# Fitting a nanobody to Arp2/3 complex subunit 3

The surface covered by the starting nanobody combined helices, bearing aromatic and acidic side chains, with neighbouring loops. It belonged to actin-related protein 2/3 complex subunit 3 from Panagrolaimus. All structures and binding outcomes described here were computed rather than measured.

Target sequence, possibly a single domain: MIYDKKYHSSFNDTDYPSIAQMMSLPFKNFYDVKNTNKDIIDEALGFYQQAMDADTYLIHGDADRTLIYLFLFITECCKCCLYAKDALTAWERLRLLVDEKILPIPGDVGFPFNAYYGRPKNAREKYFLRSYLMQLEQECIERFFMIVYKNTDDPREDWLSFGKQTFLGHHFKLNA

Starting nanobody: EVQLVESGGGLVQAGGSLRLSCVASGITLENSFLAWYRQPPGNERDWVATILYRSTRYADSVKGRFTVSRDNAKNTLYLQMNSLEPEDTATYYCWDKWNDIWGQGTLVTVSS

Co-folded model of the target and the binder:
């Protein structure tokens, strides 16, 4: 009954703008790394394992759609790192994922949850959304790498095992 | 004893260049997750650049003007700062993210 609240963004009730019903949230400022305020990337990484183990995910607002995007992206990160021989190889694969691949965004044919998102109204909105998500991904891979590898070649296998799933996350279902 | 020590700060005219150094002792910087931050007077610390292995990333405000690099033989992190502007005035810090170790900082002042 109330267990689903642990997987939902604290930002759902904020005034930040949305594109495709996905909220464009600011990142935690690296200016003060002792700042304990969580941002959307911290929320996504903190909720990831529980969210991916859940049978159904209910969308409570536009910030949850940003979380869901990050969950899909983190799964792609796990896939990239799976069976990497060492931390350097894993990092190079994460850089390739962000720098070279063009992942589908809401409105694109390949995006798995188009039915639960809006879409960019025009090319300008699509450009801004893609630009925002690319920046989000750049920050996310650094924090992901810190969690999974820290300063060792021995990754957290409880994280990487999610990379054995399909890109679409067969176990991860949305309920509007 | 584990330390990071910055040096190379000073007074420079706008348009000038400086190279900052961050020398590590007690740890090896090779394969470390390293960053440069700066704190303008009266403001919070701002991210400047990050280096991990061969990958570098820069804040938009310094991209194209600043270059981060590492010399593993000297166990030293560098920040080459070109085309300096008065807005670059700050105390510059290096940070080892893996070990959560900060240097003491080096002051850069850019005059108009």
């Amino acid at each position: 009954m109330i267990y689903d609240k642990k997987y939902h963004s604290s930002f759902n009730d904020t005034d930040y703008p949305s594109i495709a019903q996905m909220m464009s949230l600011p990142f935690k400022n690296f200016y003060d790394v002792k700042n304990t305020n969580k941002d959307i990337i911290d929320e996504a990484l903190g909720f990831y394992q529980q969210a991916m183990d859940a049978d159904t995910y209910l969308i409570h607002g536009d910030a949850d759609r940003t979380l869901i995007y990050l969950f899909l992206f983190i799964t792609e990160c796990c896939k990239c790192c799976l069976y990497a021989k060492d931390a350097l190889t894993a990092w190079e694969r994460l850089r390739l994922l962000v720098d070279e691949k063009i992942l589908p965004i809401p409105g694109d044919v390949g995006f798995p949850f188009n039915a639960y998102y809006g879409r960019p109204k025009n090319a300008r909105e699509k450009y801004f959304l893609r630009s925002y998500l690319m920046q989000l991904e750049q920050e996310c891979i650094e924090r992901f790498f810190m969690i999974v590898y820290k300063n060792t070649d021995d990754p957290r296998e409880d994280w990487l095992s999610f990379g054995k799933q399909t890109f679409l996350g067969h176990h991860f279902k949305l309920n509007a | 004893e584990v330390q990071l020590v910055e040096s190379g700060g000073g007074l420079v005219q706008a348009g000038g260049s400086l190279r900052l150094s961050c020398v590590a002792s007690g740890i090896t910087l090779e394969n470390s997750f390293l960053a440069w931050y700066r704190q303008p007077p009266g403001n919070e610390r701002d991210w400047v650049a990050t280096i991990l292995y061969r990958s570098t990333r820069y804040a938009d405000s310094v991209k194209g003007r600043f270059t981060v690099s590492r010399d593993n033989a000297k166990n030293t992190l560098y920040l080459q700062m070109n085309s300096l502007e008065p807005e670059d005035t700050a105390t510059y810090y290096c940070w080892d993210k893996w070990n959560d170790i900060w240097g003491q900082g080096t002051l850069v002042t850019v005059s108009s």

Numbering runs sequentially along each chain, not by an antibody scheme. Among the nanobody's binding loops, CDR1 touched target Glu142, CDR2 lay against target Trp91 and Phe145, and CDR3 reached target Val33 and Lys150. Every mutation was made in the nanobody, and each variant was compared with its parent sequence, the best design up to that point.

## 1. Lysine 97 to methionine, tryptophan 98 to threonine

In CDR3, Lys97 formed a salt bridge with target Glu142, while Trp98 rested against target Phe145, Met146, Lys150 and Asn151. Replacing both was predicted to strengthen binding, and this variant became the parent sequence.

The nanobody shifted: Met97 met target Phe30 and Tyr31, and Thr98 stayed beside target Lys150 and Asn151. Target Tyr31 also gained contacts with binder Trp47 and Thr50, and its backbone hydrogen-bonded to binder Tyr37. Closer engagement of this aromatic loop probably helped, though neither mutation could be credited alone.

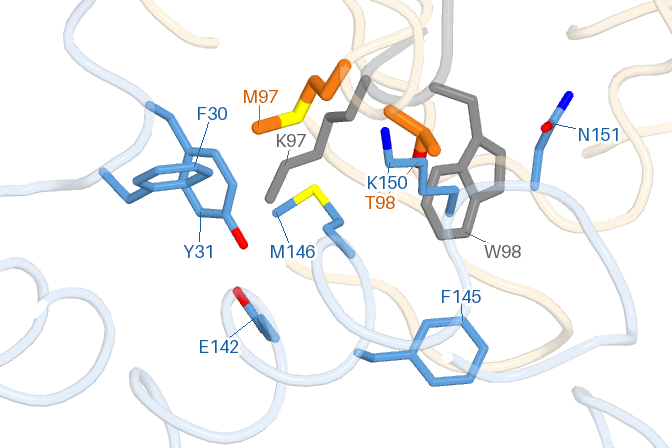
Lysine 97 to methionine and tryptophan 98 to threonine, with old side chains gray, new ones orange, and target residues, including Phe30, Tyr31 and Lys150, blue. These views use one predicted model apiece and draw its polar contacts as dashes; the text goes by what most predictions agree on, which may be fewer bonds.

## 2. Asparagine 31 to leucine, tyrosine 53 to arginine

Asn31 in CDR1 touched target Asn151 and hydrogen-bonded to target Asp153; Tyr53 in CDR2 lay against target Leu88, Trp91 and Phe145. The variant was a far poorer predicted binder, with no reliable placement on the target. Arginine's charge probably suited the hydrophobic patch badly, although losing asparagine's hydrogen bond may have contributed.

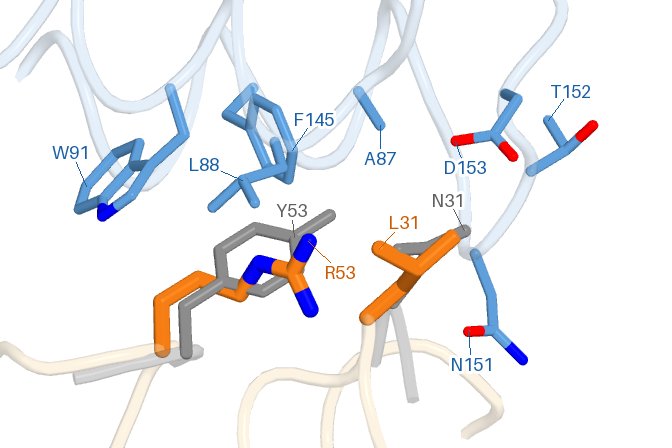
Asparagine 31 to leucine and tyrosine 53 to arginine, with target Trp91, Phe145 and Asp153.

## 3. Leucine 52 to glutamine, asparagine 99 to leucine

Leu52 in CDR2 contacted target Trp91 and Phe145, whereas Asn99 in CDR3 only grazed target Asn151. These mutations were expected to reduce affinity sharply, and no convincing complex emerged. A plausible cause was glutamine's polar amide, which is costly to bury against aromatic rings.

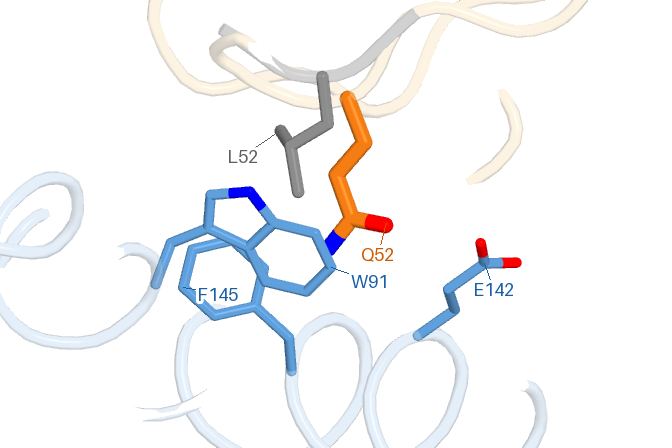
Leucine 52 to glutamine, overlaid on the parent's pose beside target Trp91 and Phe145.

## 4. Serine 55 to tyrosine, arginine 57 to glutamine

Within CDR2, Ser55 hydrogen-bonded to target Trp91, while Arg57 touched target Tyr31 and formed salt bridges with target Glu139 and Glu142. Binding was predicted to weaken greatly, and the nanobody's position became uncertain. Neutral glutamine could not preserve the salt bridges, which was probably the main cost.

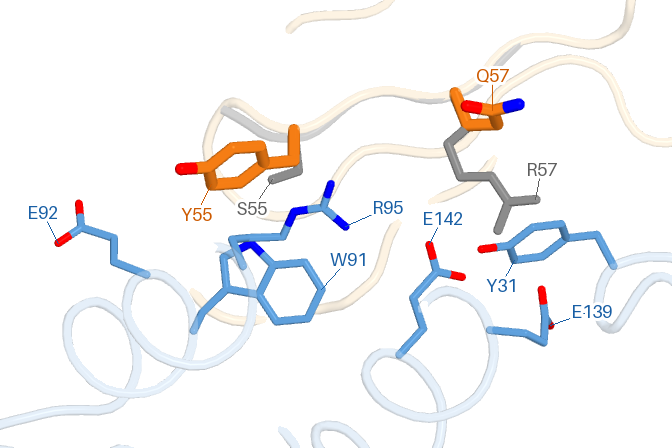
Serine 55 to tyrosine and arginine 57 to glutamine, overlaid on the parent's pose near target Trp91, Glu139 and Glu142.

## 5. Phenylalanine 33 to tryptophan, threonine 50 to valine

Phe33 in CDR1 sat against target Tyr31, Glu142 and Met146, and Thr50 in CDR2 touched the same tyrosine. Expected affinity was essentially unchanged, so the parent sequence stayed.

Trp33 added contacts with target Trp91 and Phe145 and a hydrogen bond to target Tyr31, which Val50 still touched. Losing threonine's hydroxyl may have offset any benefit from the larger ring.

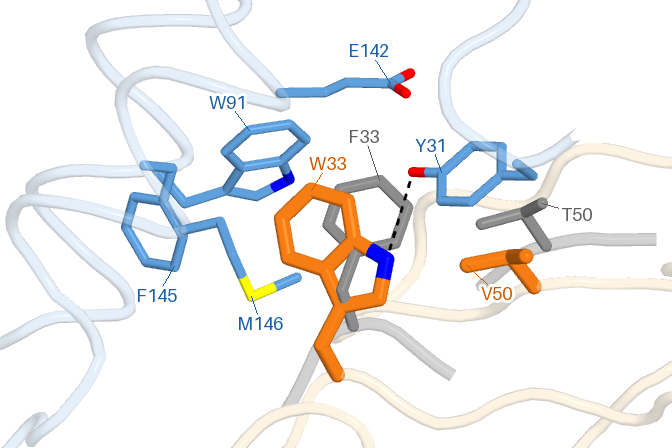
Phenylalanine 33 to tryptophan and threonine 50 to valine, with target Tyr31, Trp91 and Phe145.

## 6. Tryptophan 95 to valine

Trp95 in CDR3 leaned on target Val33. The mutation gave a poorer predicted binder and was dropped. Valine made no lasting target contact, apparently being too short to span the gap. New hydrogen bonds from binder Phe33, Asp96 and Thr98 to target Asn151 did not compensate.

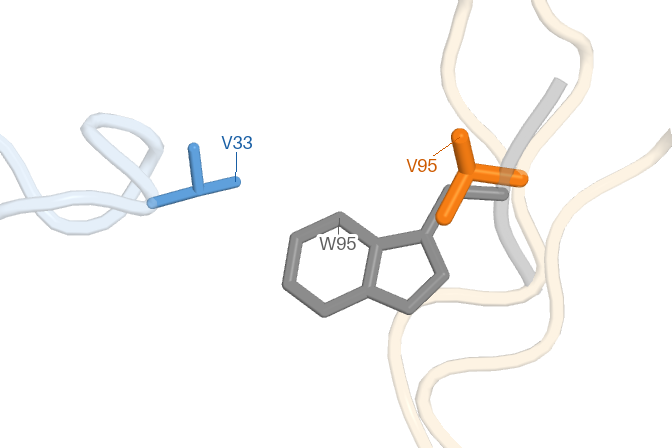
Tryptophan 95 to valine, with target Val33.

## 7. Serine 55 to tyrosine, methionine 97 to leucine

Ser55 made its hydrogen bond to target Trp91, and Met97 lay on target Phe30 and Tyr31. Predicted binding stayed about the same, and neither mutation was kept.

Tyr55 lacked the hydrogen bond but rested against target Trp91 and Arg95, while Leu97 retained methionine's partners. Both positions seemed to tolerate substitutes that preserved packing.

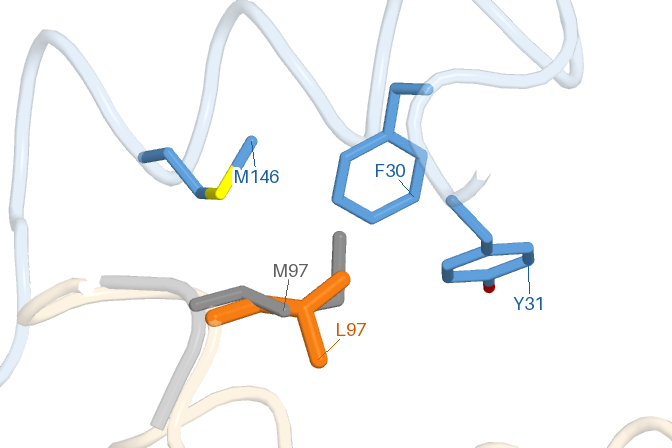
Methionine 97 to leucine, with target Phe30, Tyr31 and Met146.

## 8. Tyrosine 53 to tryptophan

Tyr53 occupied the patch formed by target Leu88, Trp91 and Phe145. This single mutation was predicted to weaken binding greatly. Trp53 kept those partners and also reached target Ala87, so the contacts did not explain the loss. Tyrosine's shape or hydroxyl may have mattered more than aromatic surface alone.

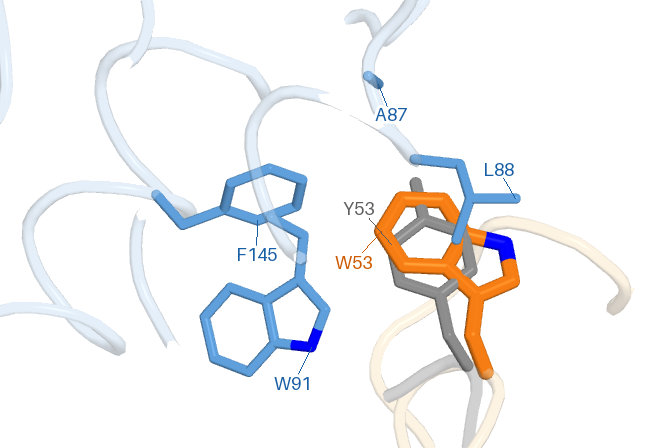
Tyrosine 53 to tryptophan, with target Ala87, Leu88, Trp91 and Phe145.

## 9. Leucine 52 to arginine, tryptophan 95 to arginine

Leu52 touched target Trp91 and Phe145, and Trp95 covered target Val33. Introducing the arginines was expected to reduce affinity.

Arg52 still lay against both rings, but binder Arg95 only brushed target Val33, and binder Phe33 lost contact with target Glu142. Placing charges on nonpolar surfaces probably added to the cost of looser packing.

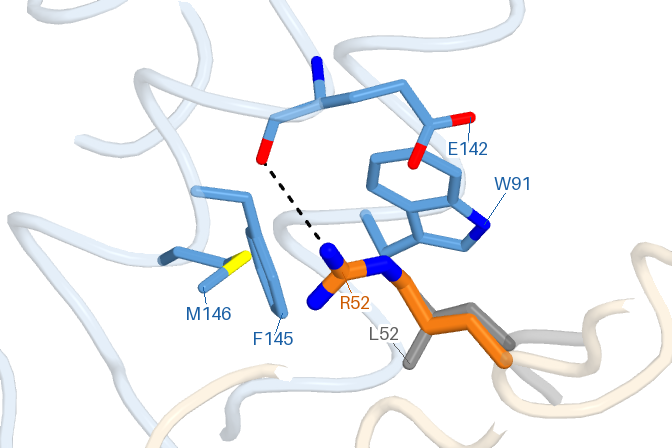
Leucine 52 to arginine, with target Trp91, Glu142 and Phe145.

## 10. Asparagine 31 to isoleucine, phenylalanine 33 to leucine

In CDR1, Asn31 touched target Asn151 and hydrogen-bonded to target Asp153, while Phe33 met target Tyr31, Glu142 and Met146. The result was a much poorer predicted binder.

Ile31 contacted target Asn151 and Thr152 without the hydrogen bond, and Leu33 no longer reached target Glu142. Either the missing polar bond or the missing ring could have been responsible.

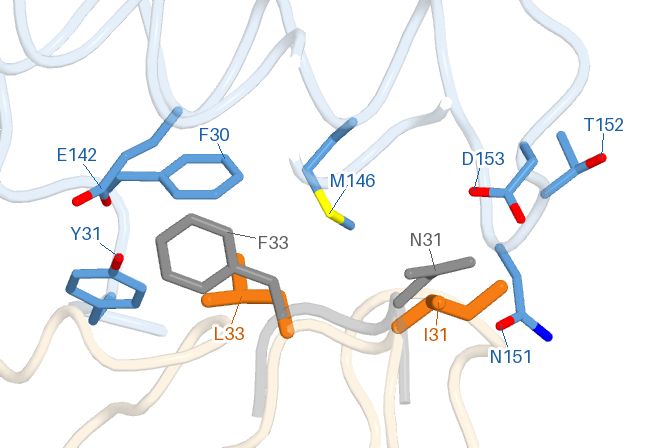
Asparagine 31 to isoleucine and phenylalanine 33 to leucine, with target Tyr31, Glu142 and Asp153.

## 11. Leucine 52 to isoleucine, threonine 98 to arginine

Leu52 spanned target Trp91 and Phe145, and Thr98 adjoined target Lys150 and Asn151. Predicted affinity hardly moved, leaving the parent sequence in place.

Ile52 kept only target Trp91, while Arg98 hydrogen-bonded to target Thr152. A packing loss and a polar gain may have cancelled, or both may have mattered little.

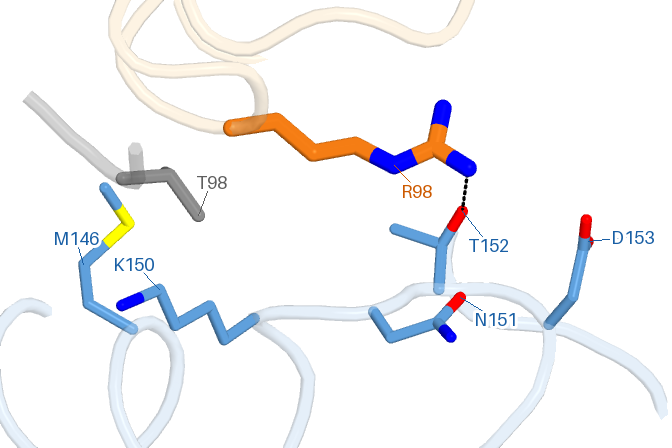
Threonine 98 to arginine, with target Lys150, Asn151 and Thr152.

## 12. Threonine 50 to leucine, threonine 98 to serine

Thr50 touched target Tyr31, and Thr98 touched target Lys150 and Asn151. The pair of mutations was expected to reduce affinity severely, and the complex could not be modelled with confidence. Leucine may have crowded the target tyrosine, or serine offered too little packing, but no dependable contacts were available to decide.

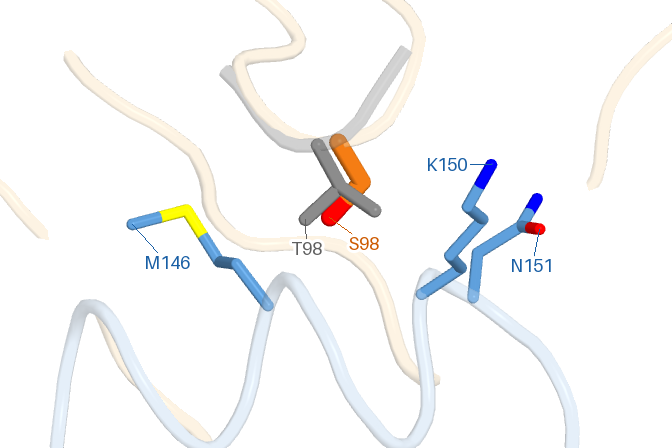
Threonine 98 to serine, overlaid on the parent's pose beside target Met146, Lys150 and Asn151.

## 13. Tyrosine 53 to arginine, threonine 98 to tyrosine

Tyr53 nestled against target Leu88, Trp91 and Phe145, while Thr98 bordered target Lys150 and Asn151. This variant was a far poorer predicted binder and found no trustworthy orientation. It shared Arg53 with variant 2, suggesting that charge at the hydrophobic patch was the problem; Tyr98 could not be judged separately.

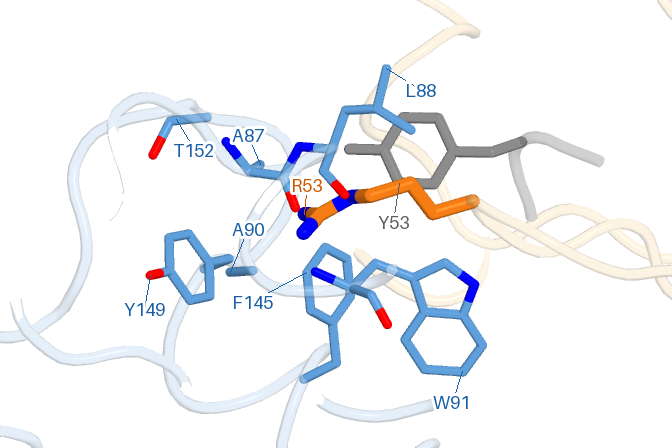
Tyrosine 53 to arginine, overlaid on the parent's pose near target Leu88, Trp91 and Phe145.

## 14. Phenylalanine 33 to tryptophan

Phe33 contacted target Tyr31, Glu142 and Met146. Enlarging its ring was predicted to strengthen binding, and the mutation entered the parent sequence.

Trp33 kept those partners and extended to target Trp91 and Phe145, while binder Met97 gained target Met146. The indole probably filled space between the target's loop and helices. In hindsight, Val50 seemed to have masked this benefit in variant 5.

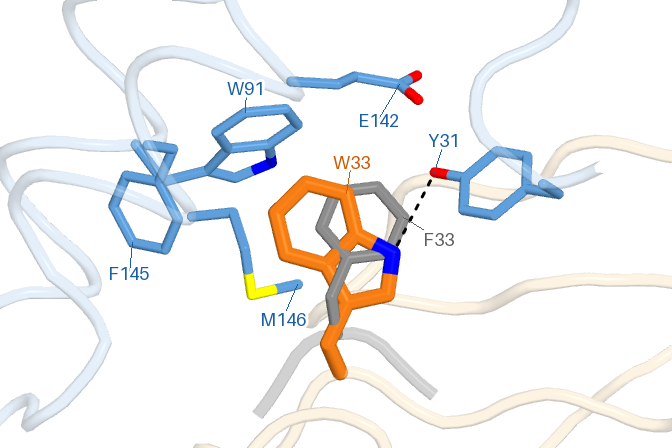
Phenylalanine 33 to tryptophan, with target Tyr31, Trp91, Phe145 and Met146.

## 15. Asparagine 31 to tyrosine, threonine 98 to tyrosine

In the new parent sequence, Asn31 touched target Thr152, and Thr98 scarcely reached target Lys150. Together the tyrosines were expected to enhance affinity, and both were carried forward.

Binder Tyr31 made no persistent target contact, whereas Tyr98 lay across target Met146, Lys150 and Thr152. Binder Met97 also gained contact with target Phe30. Broader packing at position 98 was the likelier explanation, although no variant isolated it.

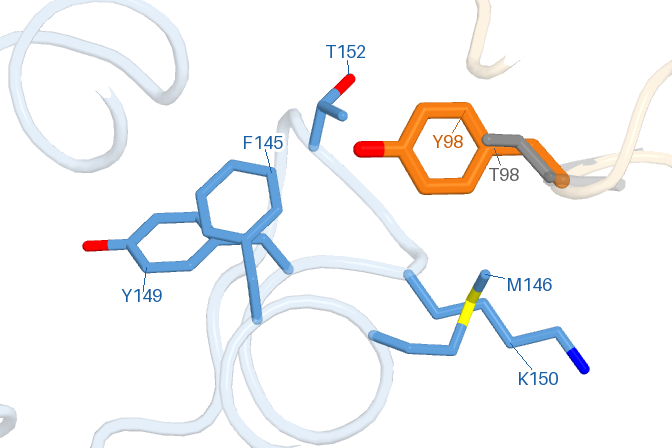
Threonine 98 to tyrosine, with target Met146, Lys150 and Thr152.

## 16. Tyrosine 53 to arginine, methionine 97 to phenylalanine

Tyr53 now covered target Ala87, Leu88, Trp91 and Phe145, and Met97 met target Phe30, Tyr31 and Met146. Predicted binding weakened drastically, with no credible bound arrangement. Arg53 was again the main suspect, though rigid phenylalanine might also have fitted poorly where flexible methionine had sat.

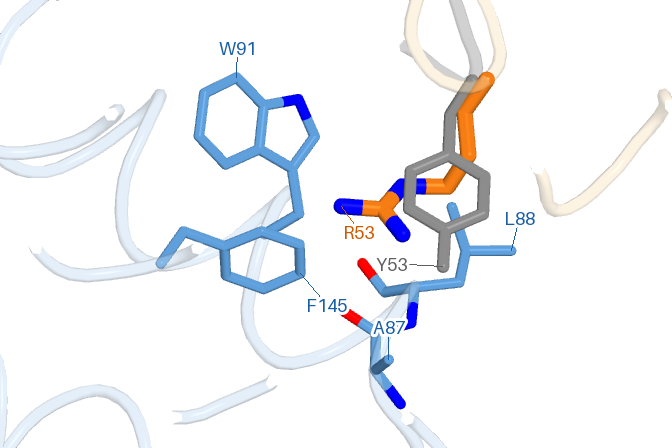
Tyrosine 53 to arginine, with target Ala87, Leu88, Trp91 and Phe145.

## 17. Tyrosine 53 to lysine, arginine 57 to tyrosine

Tyr53 lay on the same hydrophobic patch, while Arg57 touched target Tyr31 and paired with target Glu139 and Glu142. A large reduction in affinity was expected, and the binding geometry was unresolved. The mutations moved positive charge from an acidic site to a nonpolar one, probably mismatching both.

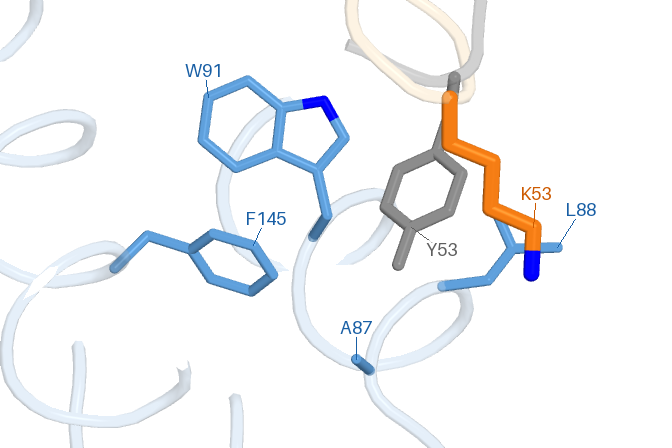
Tyrosine 53 to lysine, with target Leu88, Trp91 and Phe145.

## 18. Leucine 52 to valine, arginine 57 to tyrosine

Leu52 rested on target Trp91 and Phe145, and Arg57 bridged target Glu139 and Glu142 beside target Tyr31. The variant was a much poorer predicted binder that could not be placed reliably. As in variants 4 and 17, removing arginine's charge was a likely cause, perhaps compounded by valine's shorter reach.

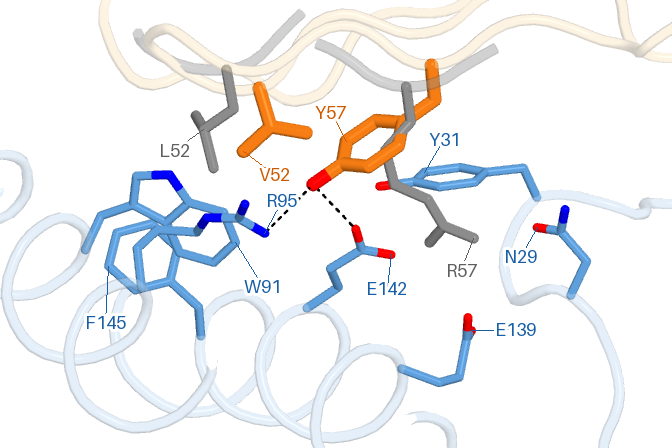
Leucine 52 to valine and arginine 57 to tyrosine, with target Trp91, Glu139, Glu142 and Phe145.

## The final design and the target's preferences

Variant 15 was the best overall, a far better predicted binder than the starting nanobody, with a confidently modelled interface. Its new residues were Tyr31, Trp33, Met97 and Tyr98.

Final nanobody: EVQLVESGGGLVQAGGSLRLSCVASGITLEYSWLAWYRQPPGNERDWVATILYRSTRYADSVKGRFTVSRDNAKNTLYLQMNSLEPEDTATYYCWDMYNDIWGQGTLVTVSS

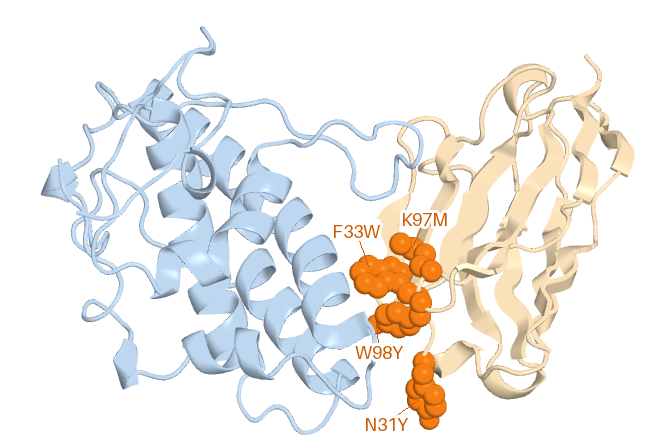
The final complex, with the target pale blue, the nanobody pale orange, and side chains differing from the start as orange spheres.

The predictions favored broad hydrophobic coverage of the target's loop and helices. Tryptophan at binder position 33 linked target Phe30 and Tyr31 with target Phe145 and Met146, and was the only improvement isolated by a single mutation. Methionine or leucine suited position 97, Trp95 supplied the reach to target Val33, and Tyr98 plausibly helped near target Lys150. In the framework, Tyr37 and Trp47 held target Tyr31, and Asp46 formed a salt bridge with target Lys34.

In CDR2, the predictions favored leucine or isoleucine at 52 and tyrosine at 53, facing the patch around target Trp91, with Arg57 against target Glu139 and Glu142. Arg54 paired with target Glu92 but was never varied, and position 55 accepted serine or tyrosine. The changes to avoid were tryptophan at 53 and valine at 95 and, judging from paired mutations, positive charge at 53, polar residues at 52, leucine at 33, and replacement of Thr50 or Arg57.